# Fitting a nanobody to a Lysobacter cupin

The target, a cupin from Lysobacter, presents a mixed surface: acidic side chains and an arginine lie among hydrophobic groups and exposed backbone. A binder must cover the greasy parts while making up for the water it strips from the polar ones. All structures and binding outcomes here are computed, and none has been measured.

Target sequence: MSATVLRGAGYTAERAWGSTVVATFGDIEASVHWTDAGYPWHVNDGDELFVVLAGTVDMHWRRPGDPVQVATLEAGDLWSGKAGIEHRAVPRGQARVLVMETPFADTLVDAG

Starting nanobody: EVQLVESGGGLVQAGGSLRLSCVASGITEISPRMAWYRQPPGNERDWVATIFGDKAKYADSVKGRFTVSRDNAKNTLYLQMNSLEPEDTATYYCWDKGNNIWGQGTLVTVSS

In silico complex, binder last:
Amino acid sequence: MSATVLRGAGYTAERAWGSTVVATFGDIEASVHWTDAGYPWHVNDGDELFVVLAGTVDMHWRRPGDPVQVATLEAGDLWSGKAGIEHRAVPRGQARVLVMETPFADTLVDAG
Amino acid sequence: EVQLVESGGGLVQAGGSLRLSCVASGITEISPRMAWYRQPPGNERDWVATIFGDKAKYADSVKGRFTVSRDNAKNTLYLQMNSLEPEDTATYYCWDKGNNIWGQGTLVTVSS
């Protein structure tokens, strides 16, 4: 039984989208990621909350078959994606993000 | 150089079993979040199973037949595949989600 502090705005990893789990709530993981590269298009089997802690991230998302939507997220902005939404996060330079999601299924999809 | 290396694939008759291994090198420990994916010939990579800590989740198509496990002392992730079917034919990849590293894959062929 303990408490810990992670300074999310300074978190780094050896590879883009490397991460560490900071908390779990039942089946939901909260993890902090570092990245300097875009994530491939993918879809989750559950809902996702994506919170920018530092840096700028262009979030791209779509329903399958629909046009891509884009929003630029700054520190303090949140993106909430429902299960089945295809998405791809692209940082401008380096970014740190908190992701809350079920930890189980990421399915890569074509960018088509 | 950091690598995940899968092994244990091969040719097996329907109804048979295989155990795949995924051994990490070049890192001090595998993350608590590891997964198996598979890519059937001519198809996209599909999620198979995820382990985090002592919990596991499986794709519906493999529930009850496949078991994911880990040995942290050996930096190894395992996939026990029982009651194999021809539809299980694929290249199987391991993924260390926390370190964001993929293996090169091991081919499993299930003959009828």

Residues are numbered sequentially along each chain, without an antibody numbering scheme. Every swap is in the nanobody and is judged against the best design so far; target residues are labelled as such.

## Round 1: T50->W

Computed binding is about the same. In CDR2, T50 rests against target F104 and hydrogen-bonds to its backbone. Tryptophan keeps the packing but loses the bond, while nearby F52 gains contact with target V21. These changes may offset each other, and threonine stays.

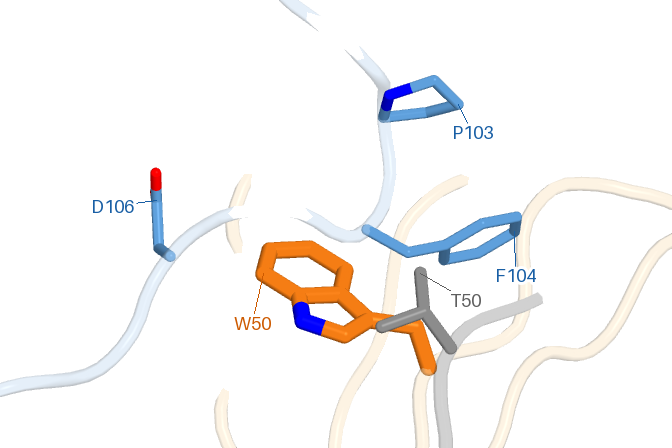
T50->W near target P103, F104 and D106, with the old side chain gray, the new one orange and target residues blue. Dashes in these pictures mark polar contacts in a single prediction; the description keeps to bonds found in a majority of the models.

## Round 2: I101->D

This variant is a poorer predicted binder. I101 in CDR3 lies against target R15. Aspartate forms a salt bridge there instead, as does the nanobody's E1, while T50 loses its backbone bond. Exposed ion pairs may not repay the lost nonpolar contact, so isoleucine stays.

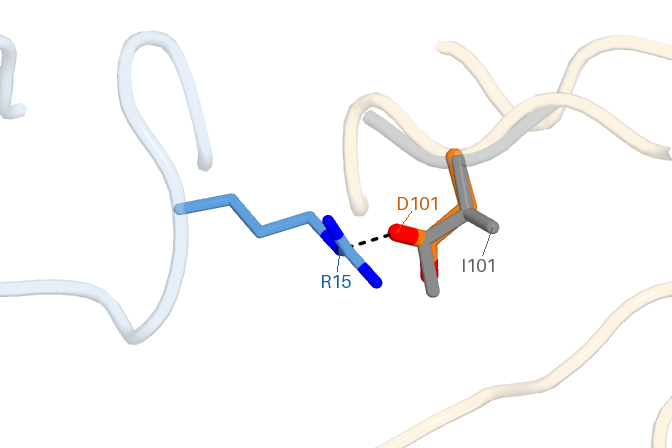
I101->D beside target R15.

## Round 3: A56->Q

Predicted binding hardly moves. Neither residue at this CDR2 position steadily touches the target. Salt bridges from K57 to target D45 and from K97 to target D106 disappear without evident cost. The swap is not kept.

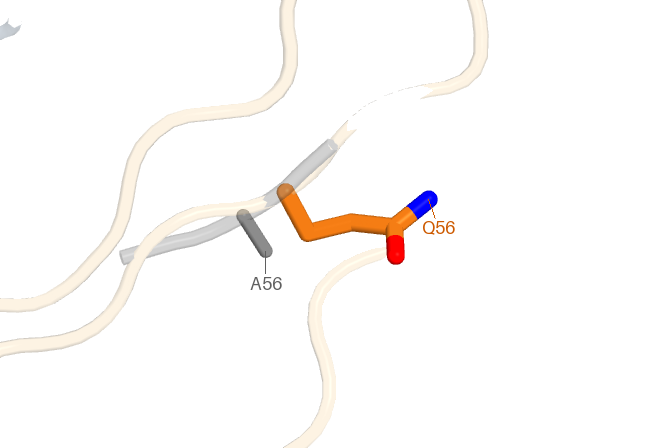
A56->Q, with no target residue close enough to draw.

## Round 4: T50->L

The score is essentially level. Like tryptophan, leucine covers target F104 without bonding to its backbone, which suggests that bond is dispensable. Framework D46 gains a hydrogen bond to target T107, and K97 loses its bridge to target D106. Threonine remains.

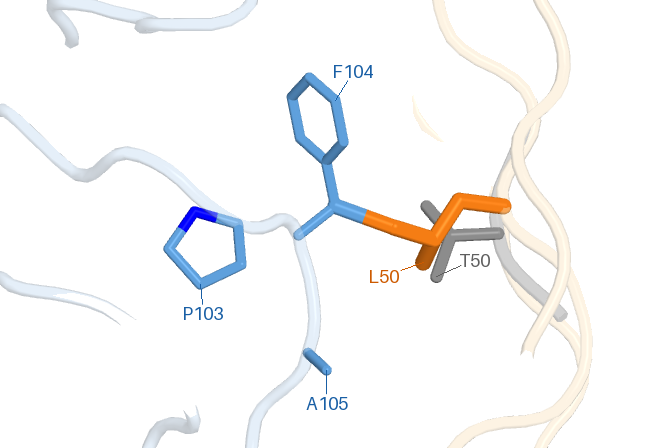
T50->L near target P103, F104 and A105.

## Round 5: W95->L

Computed binding goes down. W95, at the base of CDR3, only grazes target Y39 and D106, and leucine makes no steady contact. K57's bridge to target D45 also goes, but it did so harmlessly in round 3. The contacts leave this decline unexplained.

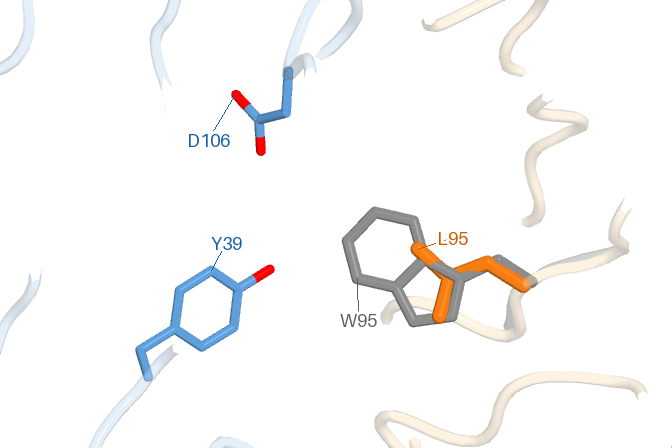
W95->L near target Y39 and D106.

## Round 6: R33->L

The design is predicted to bind far worse. R33 in CDR1 forms a salt bridge with target E29; with leucine, no reliable complex emerges. A hydrocarbon side chain cannot compensate that carboxylate, so the swap probably removes an anchor.

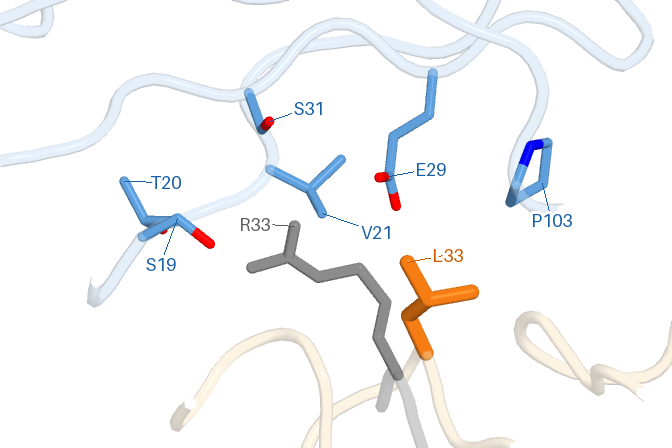
R33->L near target V21, E29 and P103.

## Round 7: W95->T

This swap is predicted to impair binding severely, leaving the nanobody's placement uncertain. Tryptophan's faint contact with target Y39 and D106 seems too little to account for that. Since both smaller replacements fare worse, the large ring may support the nanobody's own binding surface.

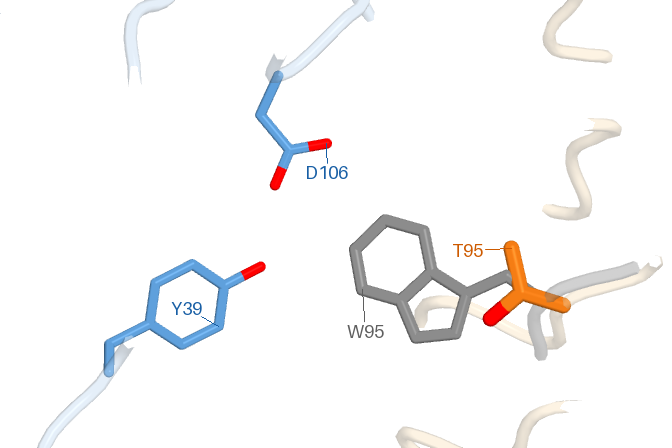
W95->T near target Y39 and D106.

## Round 8: N100->L

Computed binding falls sharply. N100 in CDR3 hydrogen-bonds to the backbone of target A16 and lies against target W17. Leucine is similar in size but lacks the amide, and it yields no trustworthy pose. That polar contact may hold the loop in place.

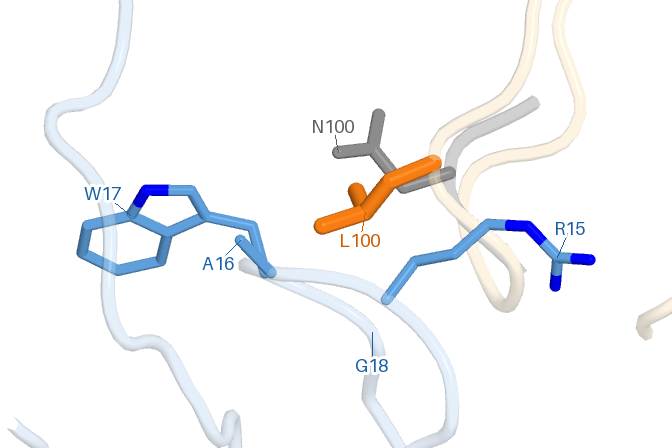
N100->L, laid onto the earlier design's pose, near target R15, A16, W17 and G18.

## Round 9: K97->E

The variant is far inferior by the score. K97 in CDR3 pairs with target E101 and D106. Glutamate would bring a negative charge to these acids, and repulsion plausibly explains why no convincing complex forms. After these rounds, the starting design still leads.

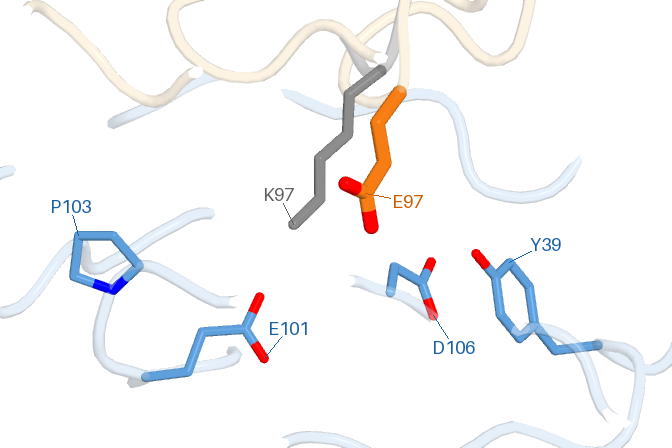
K97->E near target Y39, E101, P103 and D106.

## Round 10: F52->W

This design is a better predicted binder. F52 in CDR2 contacts target P103, whereas tryptophan spreads across target T24, D27, E29 and F104 and hydrogen-bonds to that glutamate. Indole offers a broad face and an NH donor, which seems to suit this partly polar patch. Although K97 loses its bridge to target D106, W52 is carried forward.

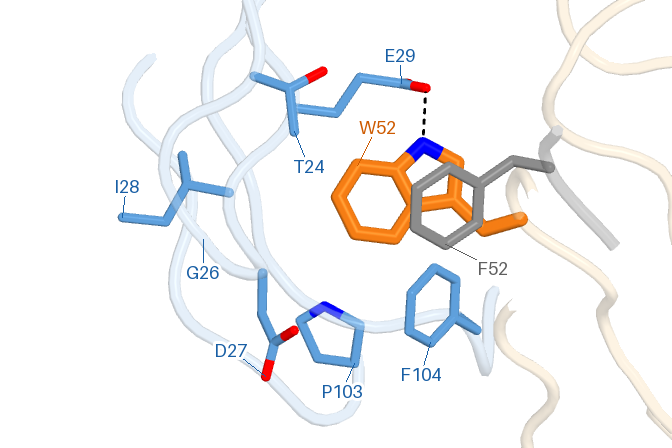
F52->W among target T24, D27, E29, P103 and F104.

## Round 11: R33->H

Predicted binding weakens. In the best design so far, R33 bridges target E29 and E101, bonds to the backbone of target P103 and touches target F104. Histidine keeps the backbone bond and rests on the proline, but the salt bridges vanish, probably because it is shorter and mostly neutral. Arginine stays.

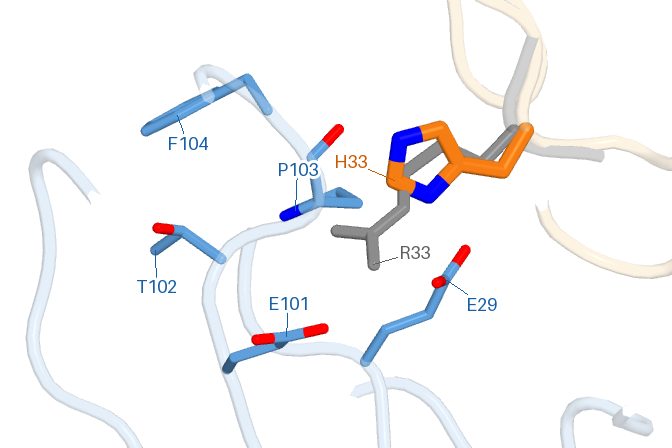
R33->H near target E29, E101, P103 and F104.

## Round 12: W52->H

Computed binding drops steeply. Histidine still hydrogen-bonds to target E29 and touches target P103 and F104, but no longer covers target T24 or D27. Y37, W47 and T50 also lose contacts along target F104 to D106. A donor alone appears insufficient without the larger ring, so W52 stays.

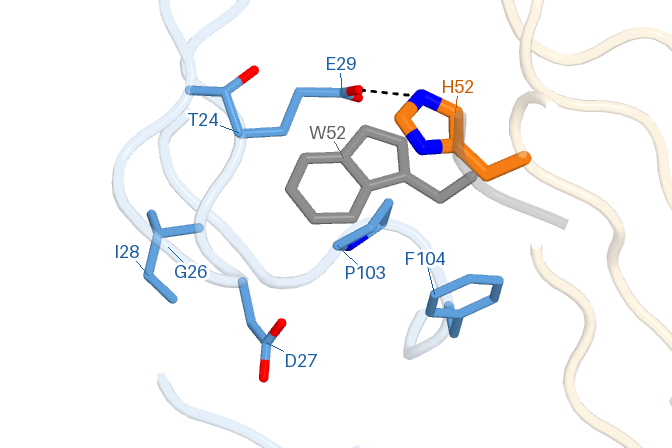
W52->H among target T24, D27, E29, P103 and F104.

## Round 13: N100->K

Lysine gives a much poorer predicted binder, with no dependable pose to inspect. It can donate hydrogen bonds, but its long, charged chain may be unable to reproduce asparagine's fit against target A16 and W17. Together with round 8, this points to a need for a compact polar group.

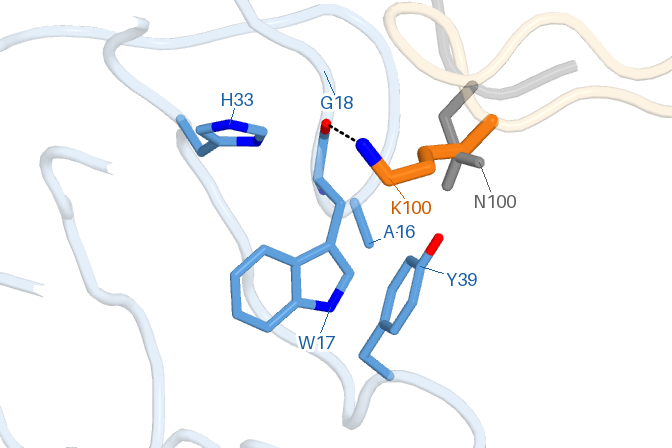
N100->K near target A16, W17 and G18.

## Round 14: N99->E

Computed binding goes up. N99 in CDR3 merely brushes target R15, while glutamate forms a salt bridge and a backbone hydrogen bond with it. K97 gains a hydrogen bond to target S19, and Y37 loses packing on target D106. The gains apparently outweigh the nearby like charge of target E14. Unlike round 2, this swap engages the arginine without replacing I101. E99 is kept alongside W52.

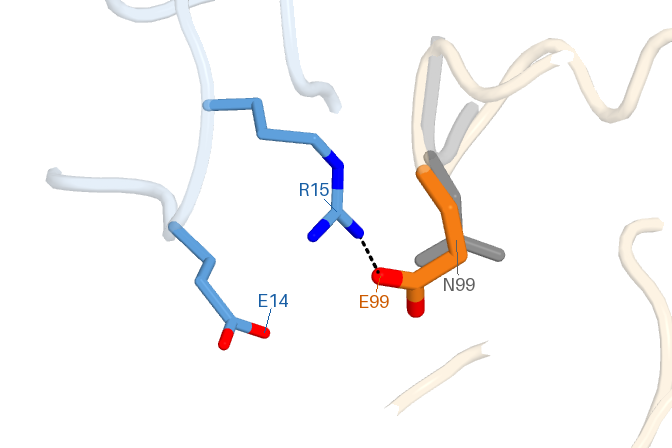
N99->E beside target E14 and R15.

## Round 15: P32->L

The swap is predicted to improve binding. P32 in CDR1 has no steady target contact, but leucine reaches target V21. Burying these nonpolar groups together is a likely reason, though removing proline may also relax the loop. L32 joins the best design so far.

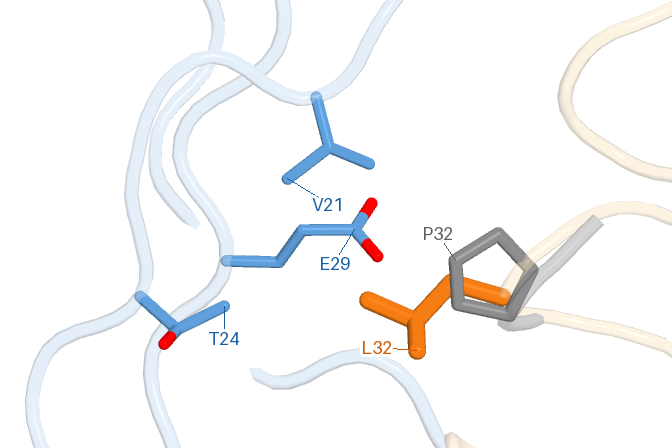
P32->L near target V21, T24 and E29.

## Round 16: R33->N

The variant is predicted to bind much worse. Asparagine bonds to the backbone of target P103 but forfeits arginine's bridges to target E29 and E101. K97 trades its bonds to target S19 and H33 for bridges to target E101 and D106, and W47 leaves target F104. All the replacements tried here suggest that a long, positive side chain matters, and R33 stays.

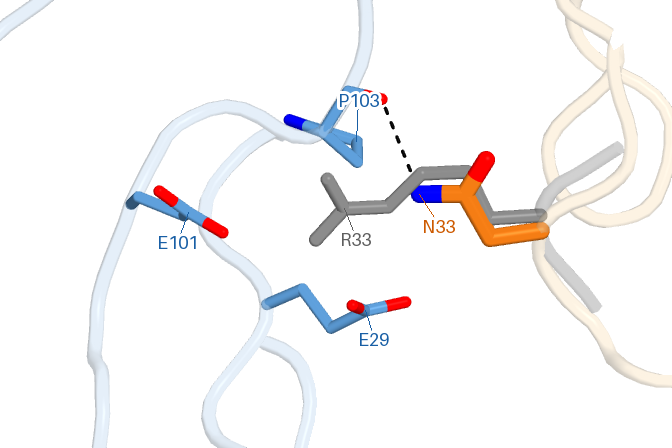
R33->N near target E29, E101 and P103.

## The resulting design

The best design overall carries P32->L + F52->W + N99->E. It is predicted to bind far better than the start, with a confidently modelled interface.

Final nanobody: EVQLVESGGGLVQAGGSLRLSCVASGITEISLRMAWYRQPPGNERDWVATIWGDKAKYADSVKGRFTVSRDNAKNTLYLQMNSLEPEDTATYYCWDKGENIWGQGTLVTVSS

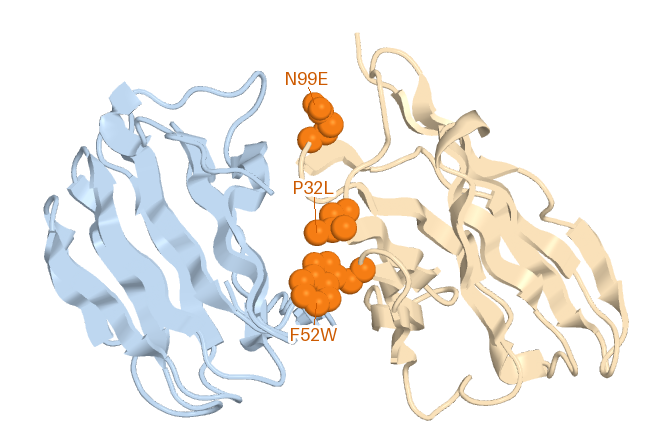
The final complex, with the target pale blue, the nanobody pale orange and side chains that differ from the start as orange spheres.

## What this target wants

The predictions favor arginine at nanobody position 33, facing target E29 and E101, and tryptophan at 52, covering the patch from target T24 to E29 along with P103 and F104. Leucine at 32 adds nonpolar contact with target V21. Framework W47 and CDR2 position 50 also cover target F104; threonine, leucine and tryptophan serve about equally at 50.

In CDR3, they favor lysine at 97, glutamate at 99 for target R15, and asparagine at 100 for target A16 and W17. They argue against shorter, uncharged residues at 33, smaller rings at 52, an acid at 97 or 101, and leucine or lysine at 100. They also favor leaving W95 intact, however little of the target it touches.